Fitting a minibinder to elongation factor Tu

This site on elongation factor Tu posed a mixed chemical problem: exposed hydrophobic side chains on strands and loops lay close to charged residues and open backbone. A binder had to cover the greasy parts without stranding the polar groups. All structures and changes in binding below were computed, and none was confirmed by experiment.

Target: MSFTILAEVEVIKVEHKDCLARFASGARPTISYKGLEVSGSSFASCAINLGDVEEAFPGDKLEIEIGFLNPELHESLMYVGLEFGLYAGPWMIAKGTVSLLSNSI

Starting binder, 93 residues: MDKKVIELVKKNLPDKKDAEYVINLMDKLENDEDEKDTYIWFVMILVSFNDGISADDLLEEAEFAFLMVDVPKKAKKYVLELIKLLDKNKKLQ

Predicted structure:
């Protein structure tokens, strides 16, 4: 059983970065929907899929698929309209809103 | 340092020398304005590992971050060291 979401995201420019905000399928960011604090399962390891888009850059707005590496802890916390951030380490690289929840078989 | 974080470290690093080392390092990181991001990153790694994410997957996540962001050399060293310690301690159980 796997759990994925579809989300509308905006890729953002990380402050003090010069160049390599390469947001592409197979990326392994951390998703967080309560900020970066120690609180249960409020953030998670995930993998993204941009579909037909090869890569995205700061300022781009697109719909992406997000798969969770440990879905059982997060499935009940997710809902359509939930706002979240995607992080590379502790730095936010995108922000988004859940548009669809899916369990694939 | 938050008690929940200390307990998270002790739970995931049963080797007491490793746990003490990481706790002391995290205390220094939390109290240094220039290292606050590294402290937060440690918390994120510990939570993920505690939730069952493997050291190999954590390494892949860290490498993604290293490609996306101009991560300070010192922070890269600390993050890789933490993941290595978590992997070592898991294999001792």
């Amino acid at each position: 059983m796997s759990f994925t979401i579809l989300a509308e995201v905006e890729v953002i420019k990380v402050e003090h970065k010069d160049c390599l905000a390469r947001f592409a399928s197979g990326a392994r960011p951390t998703i967080s929907y309560k900020g970066l604090e120690v609180s249960g399962s409020s953030f998670a390891s995930c993998a993204i899929n941009l579909g037909d888009v090869e890569e995205a850059f700061p300022g781009d707005k697109l719909e992406i698929e997000i798969g969770f590496l440990n879905p059982e802890l997060h499935e009940s916390l997710m809902y359509v309209g939930l706002e979240f951030g995607l992080y590379a380490g502790p730095w936010m690289i995108a922000k988004g809103t859940v548009s669809l929840l899916s369990n694939s078989i | 340092m938050d008690k929940k974080v200390i307990e998270l470290v002790k739970k995931n690093l049963p080797d007491k020398k490793d746990a003490e080392y990481v706790i002391n390092l995290m205390d220094k990181l939390e109290n240094d304005e220039d290292e606050k991001d590294t402290y937060i990153w440690f918390v994120m790694i510990l939570v993920s590992f505690n939730d069952g994410i493997s050291a190999d997957d954590l390494l892949e996540e860290a490498e993604f971050a290293f490609l996306m962001v101009d991560v300070p050399k010192k922070a890269k060293k600390y993050v890789l060291e933490l993941i290595k310690l978590l992997d070592k301690n898991k294999k001792l159980q």

The binder met the target mainly through helices 3 and 4 and the loops after them. Each mutant was compared with the parent, meaning the best design up to that point. Swaps always refer to the binder.

The first mutant combined V47A and S48G in helix 3 with L67D in helix 4. Val47 had rested on target Phe43, while Ser48 grazed target Phe43 and Ser45, and Leu67 grazed target Leu20. Binding was predicted to be roughly preserved, and the parent stayed. Ala47 only brushed Phe43, Gly48 made no stable contact and Asp67 still skimmed Leu20, suggesting that the original side chains contributed little.

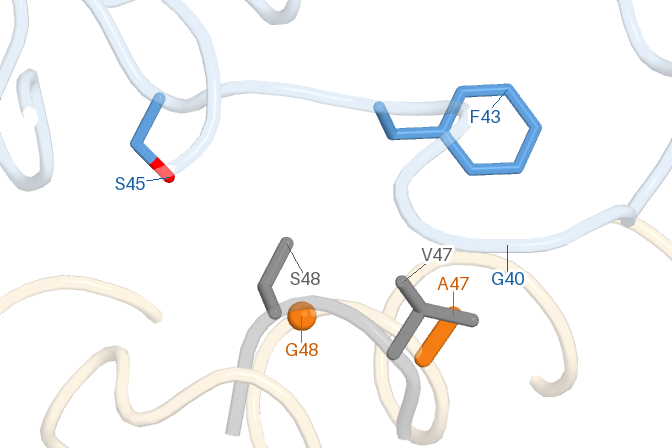
V47A and S48G near target Phe43 and Ser45, with old side chains gray, new ones orange and target residues blue. Dashes in these pictures mark polar contacts in a single prediction; the discussion ignores those that don't recur across predictions.

D57Y and A65R changed helix 4, where Asp57 had formed a salt bridge with target Arg28 and touched target Leu69, and Ala65 sat against target Ala88. The prediction placed this mutant far below the parent. No reliable pose emerged. Arginine may have been too large for the alanine's space, though the salt bridge was removed too.

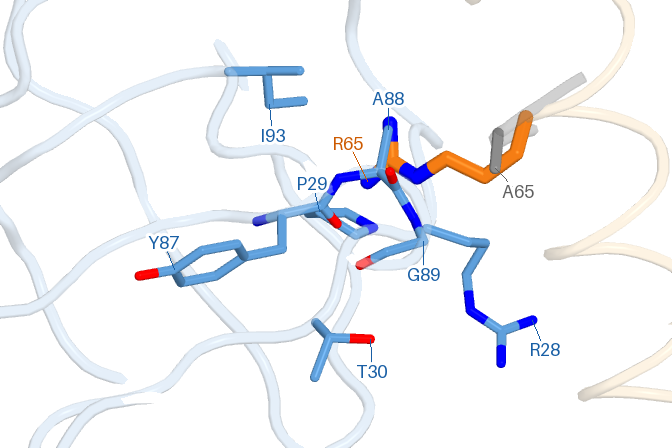
A65R laid onto the parent's pose, near target Tyr87, Ala88 and Gly89.

L67G and M68Y came next, at the end of helix 4. Leu67 had only brushed target Leu20, whereas Met68 lay against target Ala21, Arg22, Ala88 and Ile93. The pair was expected to improve binding, and both swaps were carried forward. Tyr68 kept those neighbors, reached target Phe23 and made a backbone-to-backbone hydrogen bond with Leu20, while binder Asp70 gained a backbone hydrogen bond to target Lys17. The ring may have filled the hollow better, or glycine may have let the backbone settle closer.

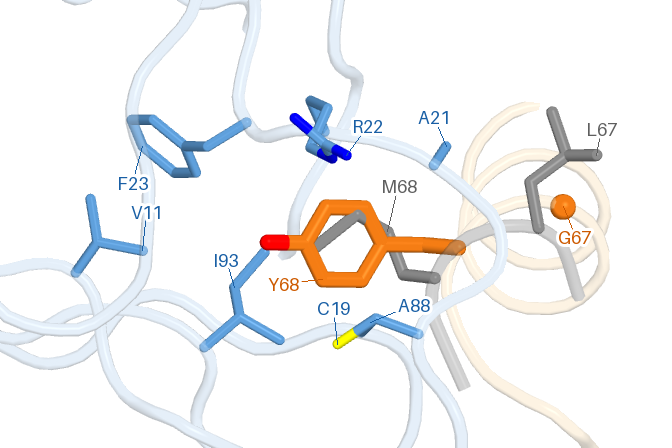
M68Y and L67G near target Ala21, Arg22, Phe23, Ala88 and Ile93.

Another mutant carried K17D, I53A and A65S. Binder Lys17, in helix 2, had no lasting target contact, loop residue Ile53 lay on target Ala44 and Ser45, and Ala65 on target Ala88. Predicted binding was about unchanged, so the swaps were dropped. Asp17 stayed clear of the target, Ala53 just reached target Asn70, and Ser65 added a hydrogen bond to the backbone of target Gly89. That bond may have offset the lost packing.

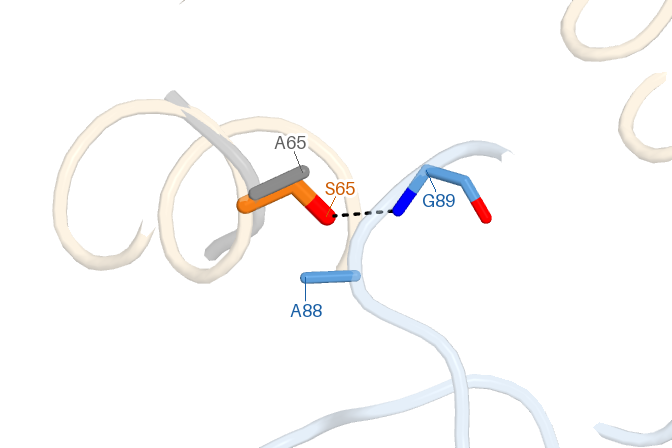
A65S beside target Ala88 and Gly89.

M44F and F64L altered the middle of the interface. Met44 in helix 3 had nestled among target Thr30, Leu36, Phe43, Gly89 and Pro90, and Phe64 in helix 4 covered target Ala27, Arg28, Pro29, Ala88 and Ile93. The mutant ranked far beneath the parent in the calculation. It had no dependable pose. Both swaps were hydrophobic, so shape probably mattered: a rigid ring replaced a flexible chain, and a smaller side chain replaced a ring.

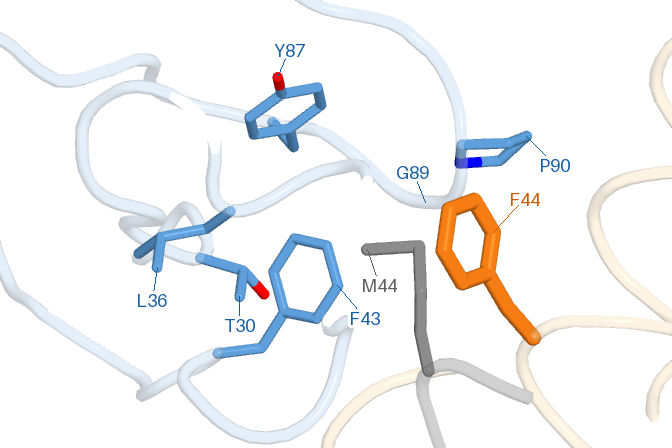
M44F among target Thr30, Leu36, Phe43, Gly89 and Pro90.

K4E, V47T and Y68M were tried together. Lys4 in helix 1 had hydrogen-bonded to target Ser39, Val47 touched target Phe43, and Tyr68 occupied the hollow by target Ala21 and Phe23. The combination was expected to weaken binding. Glu4 lost the hydrogen bond, but Thr47 and Met68 kept their predecessors' partners, so the contacts explained the drop only partly.

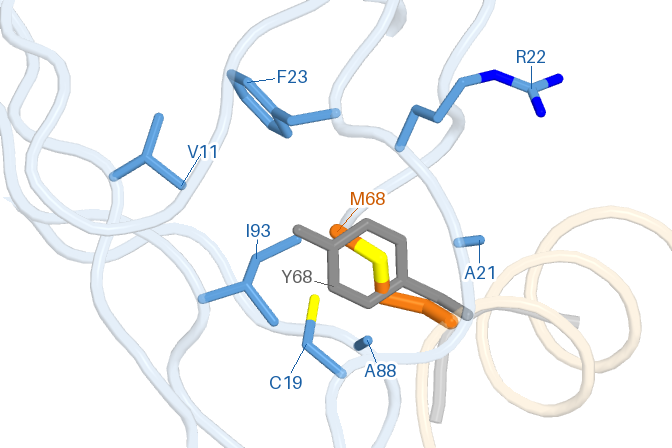
Y68M near target Ala21, Arg22, Phe23 and Ile93.

D37N and Y68R each changed a charge. Asp37 in helix 3 had leaned on target Pro90 and hydrogen-bonded to target Trp91, and Tyr68 sat in its hollow. Modelled binding was severely impaired. Asn37 lost the hydrogen bond. Arg68 bonded to the backbone of target Arg22 but gave up packing on target Ala21, Phe23, Ala88 and Ile93, as might be expected of a charged group offered a greasy surface.

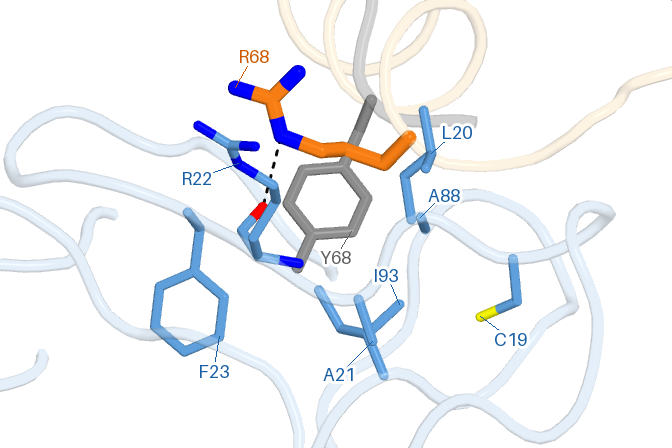
Y68R near target Ala21, Arg22, Phe23, Ala88 and Ile93.

S48N and F64M replaced a serine that skimmed target Phe43 and the ring spanning target Pro29, Ala88 and Ile93. The computation put this mutant below the parent. Asn48 made only glancing contacts, and Met64 held just target Arg28 and Pro29. Methionine apparently could not cover the breadth of the ring's patch.

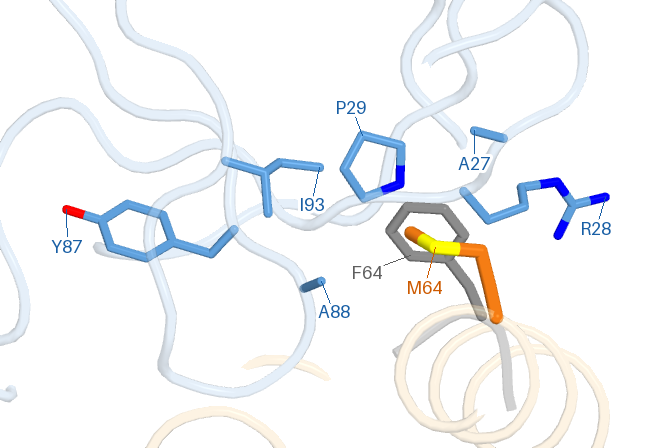
F64M near target Arg28, Pro29, Ala88 and Ile93.

Y68F removed the hydroxyl from the ring beside target Arg22 and Phe23, and V69A shortened a loop residue that lay on target Trp91. Together they were expected to reduce binding. Phe68 shifted toward target Val14, Cys19 and Trp91, Ala69 moved onto target Leu20, and the backbone hydrogen bonds rearranged. Either swap could have unseated this segment.

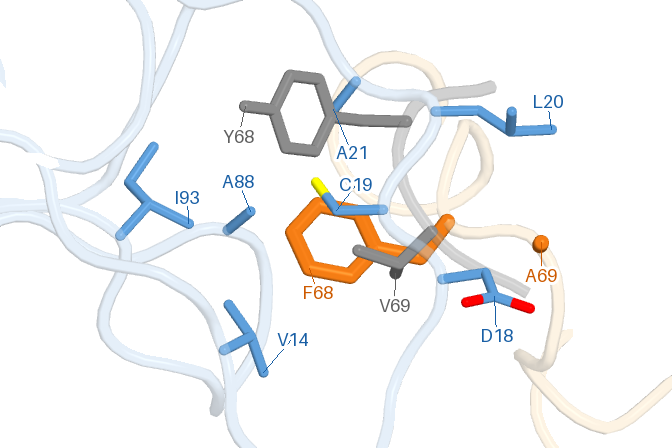
Y68F and V69A near target Val14, Cys19 and Leu20, with the parent laid onto the new pose.

I40A and F64E changed Ile40, which had packed in helix 3 against target Leu36 and Pro90, and Phe64, which lay over target Pro29, Ala88 and Ile93. Binding was predicted to be badly impaired. Ala40 hardly reached Pro90, and Glu64 kept only target Ala27 and a hydrogen bond to the backbone of target Arg28. Uncovering both hydrophobic patches probably cost far more than that bond returned.

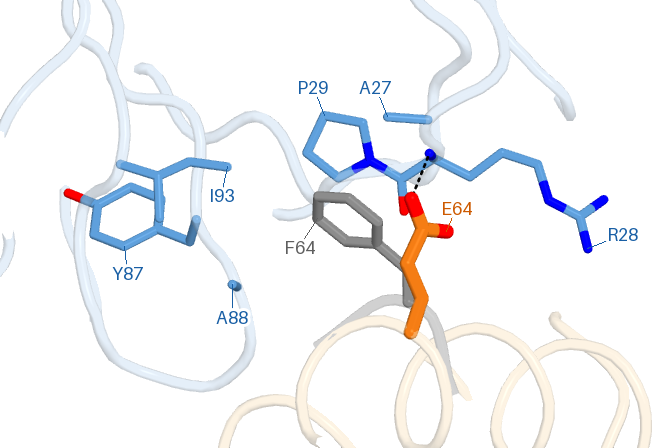
F64E near target Ala27, Arg28, Pro29 and Ile93.

W41V came with D70Y. Trp41 in helix 3 had lain across target Gly89, Pro90 and Trp91. Loop residue Asp70 made backbone hydrogen bonds with target Lys17 and Asp18, with its negative charge close to the latter's. The model placed the pair far below the parent. No trustworthy pose was found. Losing the broad indole was a plausible cause, but it could not be separated from the tyrosine's effect.

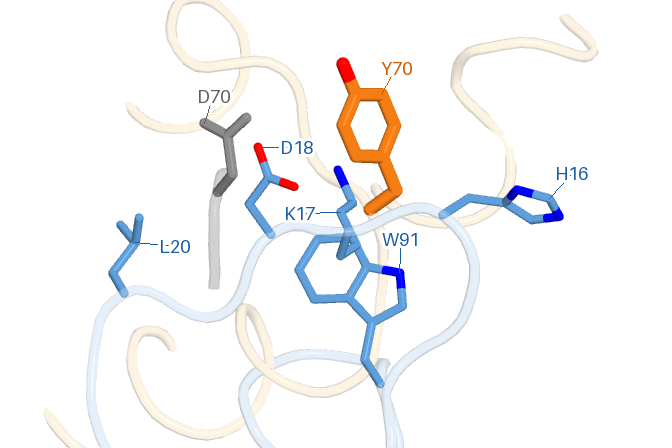
D70Y laid onto the parent's pose, near target Lys17, Asp18 and Leu20.

V47A, Y68M and D70P changed the residues facing target Phe43, Phe23 and Asp18, respectively. This set was expected to weaken binding. Ala47 and Met68 kept the same neighbors, while Pro70 touched target His16 and Asp18 but lost the backbone hydrogen bonds. Proline has no amide hydrogen and restricts the backbone, which may have outweighed any relief of charge repulsion.

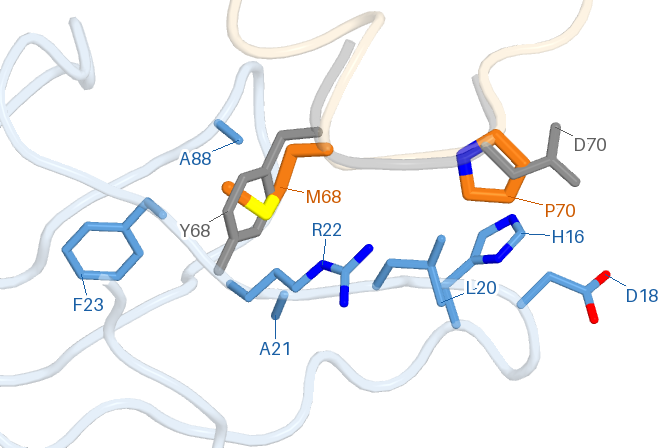
Y68M and D70P near target His16, Asp18, Ala21 and Phe23.

G67S, Y68M and V71T followed. Gly67 had brushed target Leu20 and Ala21, Tyr68 filled the adjacent hollow, and loop residue Val71 rested on target Trp91. Computed binding was greatly impaired. Ser67 still grazed Leu20, but Met68 packed only on target Ala21 and Ala88, Thr71 left Trp91, and helix 3 lost its hold on target Leu36 and Val38. The fall exceeded those of the earlier Y68M mutants, hinting that the added hydroxyls contributed.

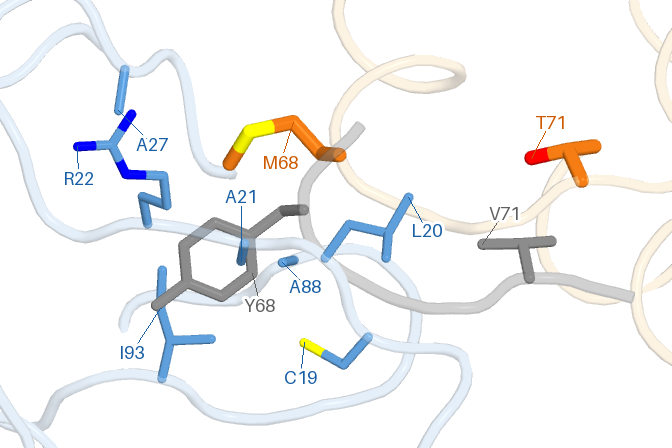
Y68M and V71T, shown with target Ala21, Arg22, Ala88 and Ile93.

D37V, W41Q and Y68P replaced Asp37 and Trp41, both on target Pro90 and Trp91, and Tyr68 beside target Ala21. The prediction put the mutant far under the parent. It gave no credible pose. Removing a hydrogen-bond acceptor and both aromatic rings, while putting proline in a helix, left several possible causes.

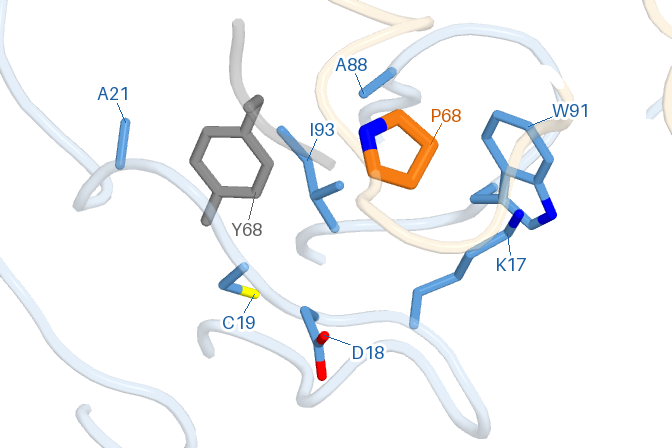
Y68P laid onto the parent's pose, near target Cys19, Ala21, Ala88 and Ile93.

V47A, S48L and D70F were then combined. Val47 had packed on target Phe43, Ser48 scarcely reached it, and Asp70 sat close to target Asp18. The mutant was expected to strengthen binding and became the parent, with all three swaps kept. Ala47 still touched Phe43, Leu48 packed on Phe43 and target Ala44, and Phe70 kept the loop's backbone hydrogen bonds without the like charge. Added hydrophobic cover and less repulsion probably both helped, even though binder Asp57 lost its salt bridge to target Arg28.

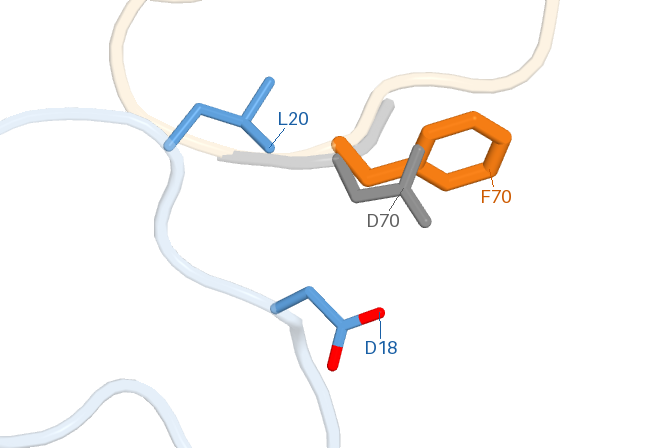
D70F beside target Asp18 and Leu20.

D51E, Y68F and V71I were conservative swaps. Asp51 in helix 3 had hydrogen-bonded to target Ser41 and Asn70, Tyr68 made a backbone bond with target Leu20, and Val71 touched target Trp91. Binding was predicted to be strongly impaired. Glu51 traded Ser41 for target His74, Ile71 stayed on Trp91, and the backbone bonds from Phe68 to Leu20 and from Phe70 to target Lys17 were gone. Both Y68F mutants lost those bonds, suggesting that the hydroxyl helped position this segment, though neither isolated it.

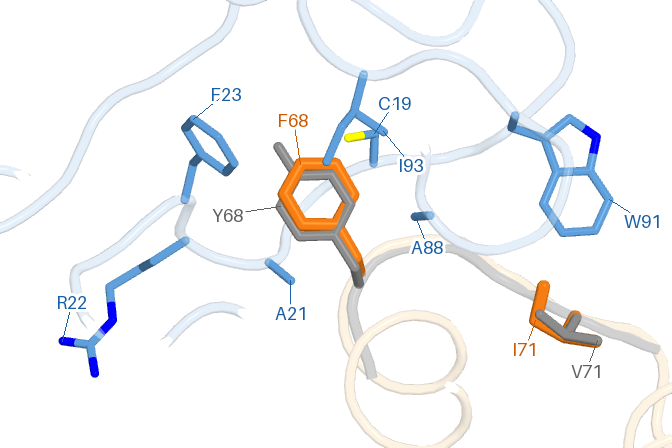
Y68F and V71I near target Ala21, Phe23, Trp91 and Ile93.

The best design overall carried V47A, S48L, L67G, M68Y and D70F. It was predicted to bind far better than the start, with a confidently modelled interface.

Final binder: MDKKVIELVKKNLPDKKDAEYVINLMDKLENDEDEKDTYIWFVMILALFNDGISADDLLEEAEFAFGYVFVPKKAKKYVLELIKLLDKNKKLQ

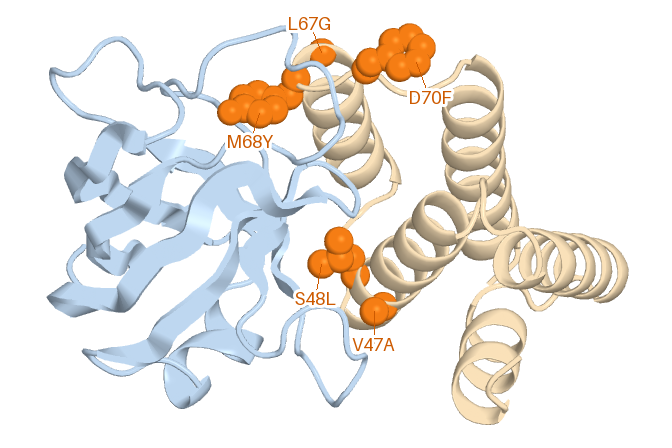
The final complex, with the target pale blue, the binder pale orange and the changed side chains as orange spheres.

Because swaps came in groups, the preferences of single positions remained inferences. In helix 3, the predictions favored hydrophobic Ile40, Trp41 and Met44 around target Pro90, Leu48 on target Phe43, and short hydrogen-bonding carboxylates at 37 and 51. Position 47 accepted alanine.

In helix 4, they favored a broad aromatic ring at 64, a small residue at 65, and glycine at 67 followed by Tyr68. The next loop did best with valines at 69 and 71 against target Trp91, and uncharged Phe70 keeping its backbone bonds to target Lys17 and Asp18. The things to avoid were shrinking the central hydrophobic side chains, putting charges at 64 or 68, and introducing proline or other changes that disturbed the backbone pairing from 68 to 70.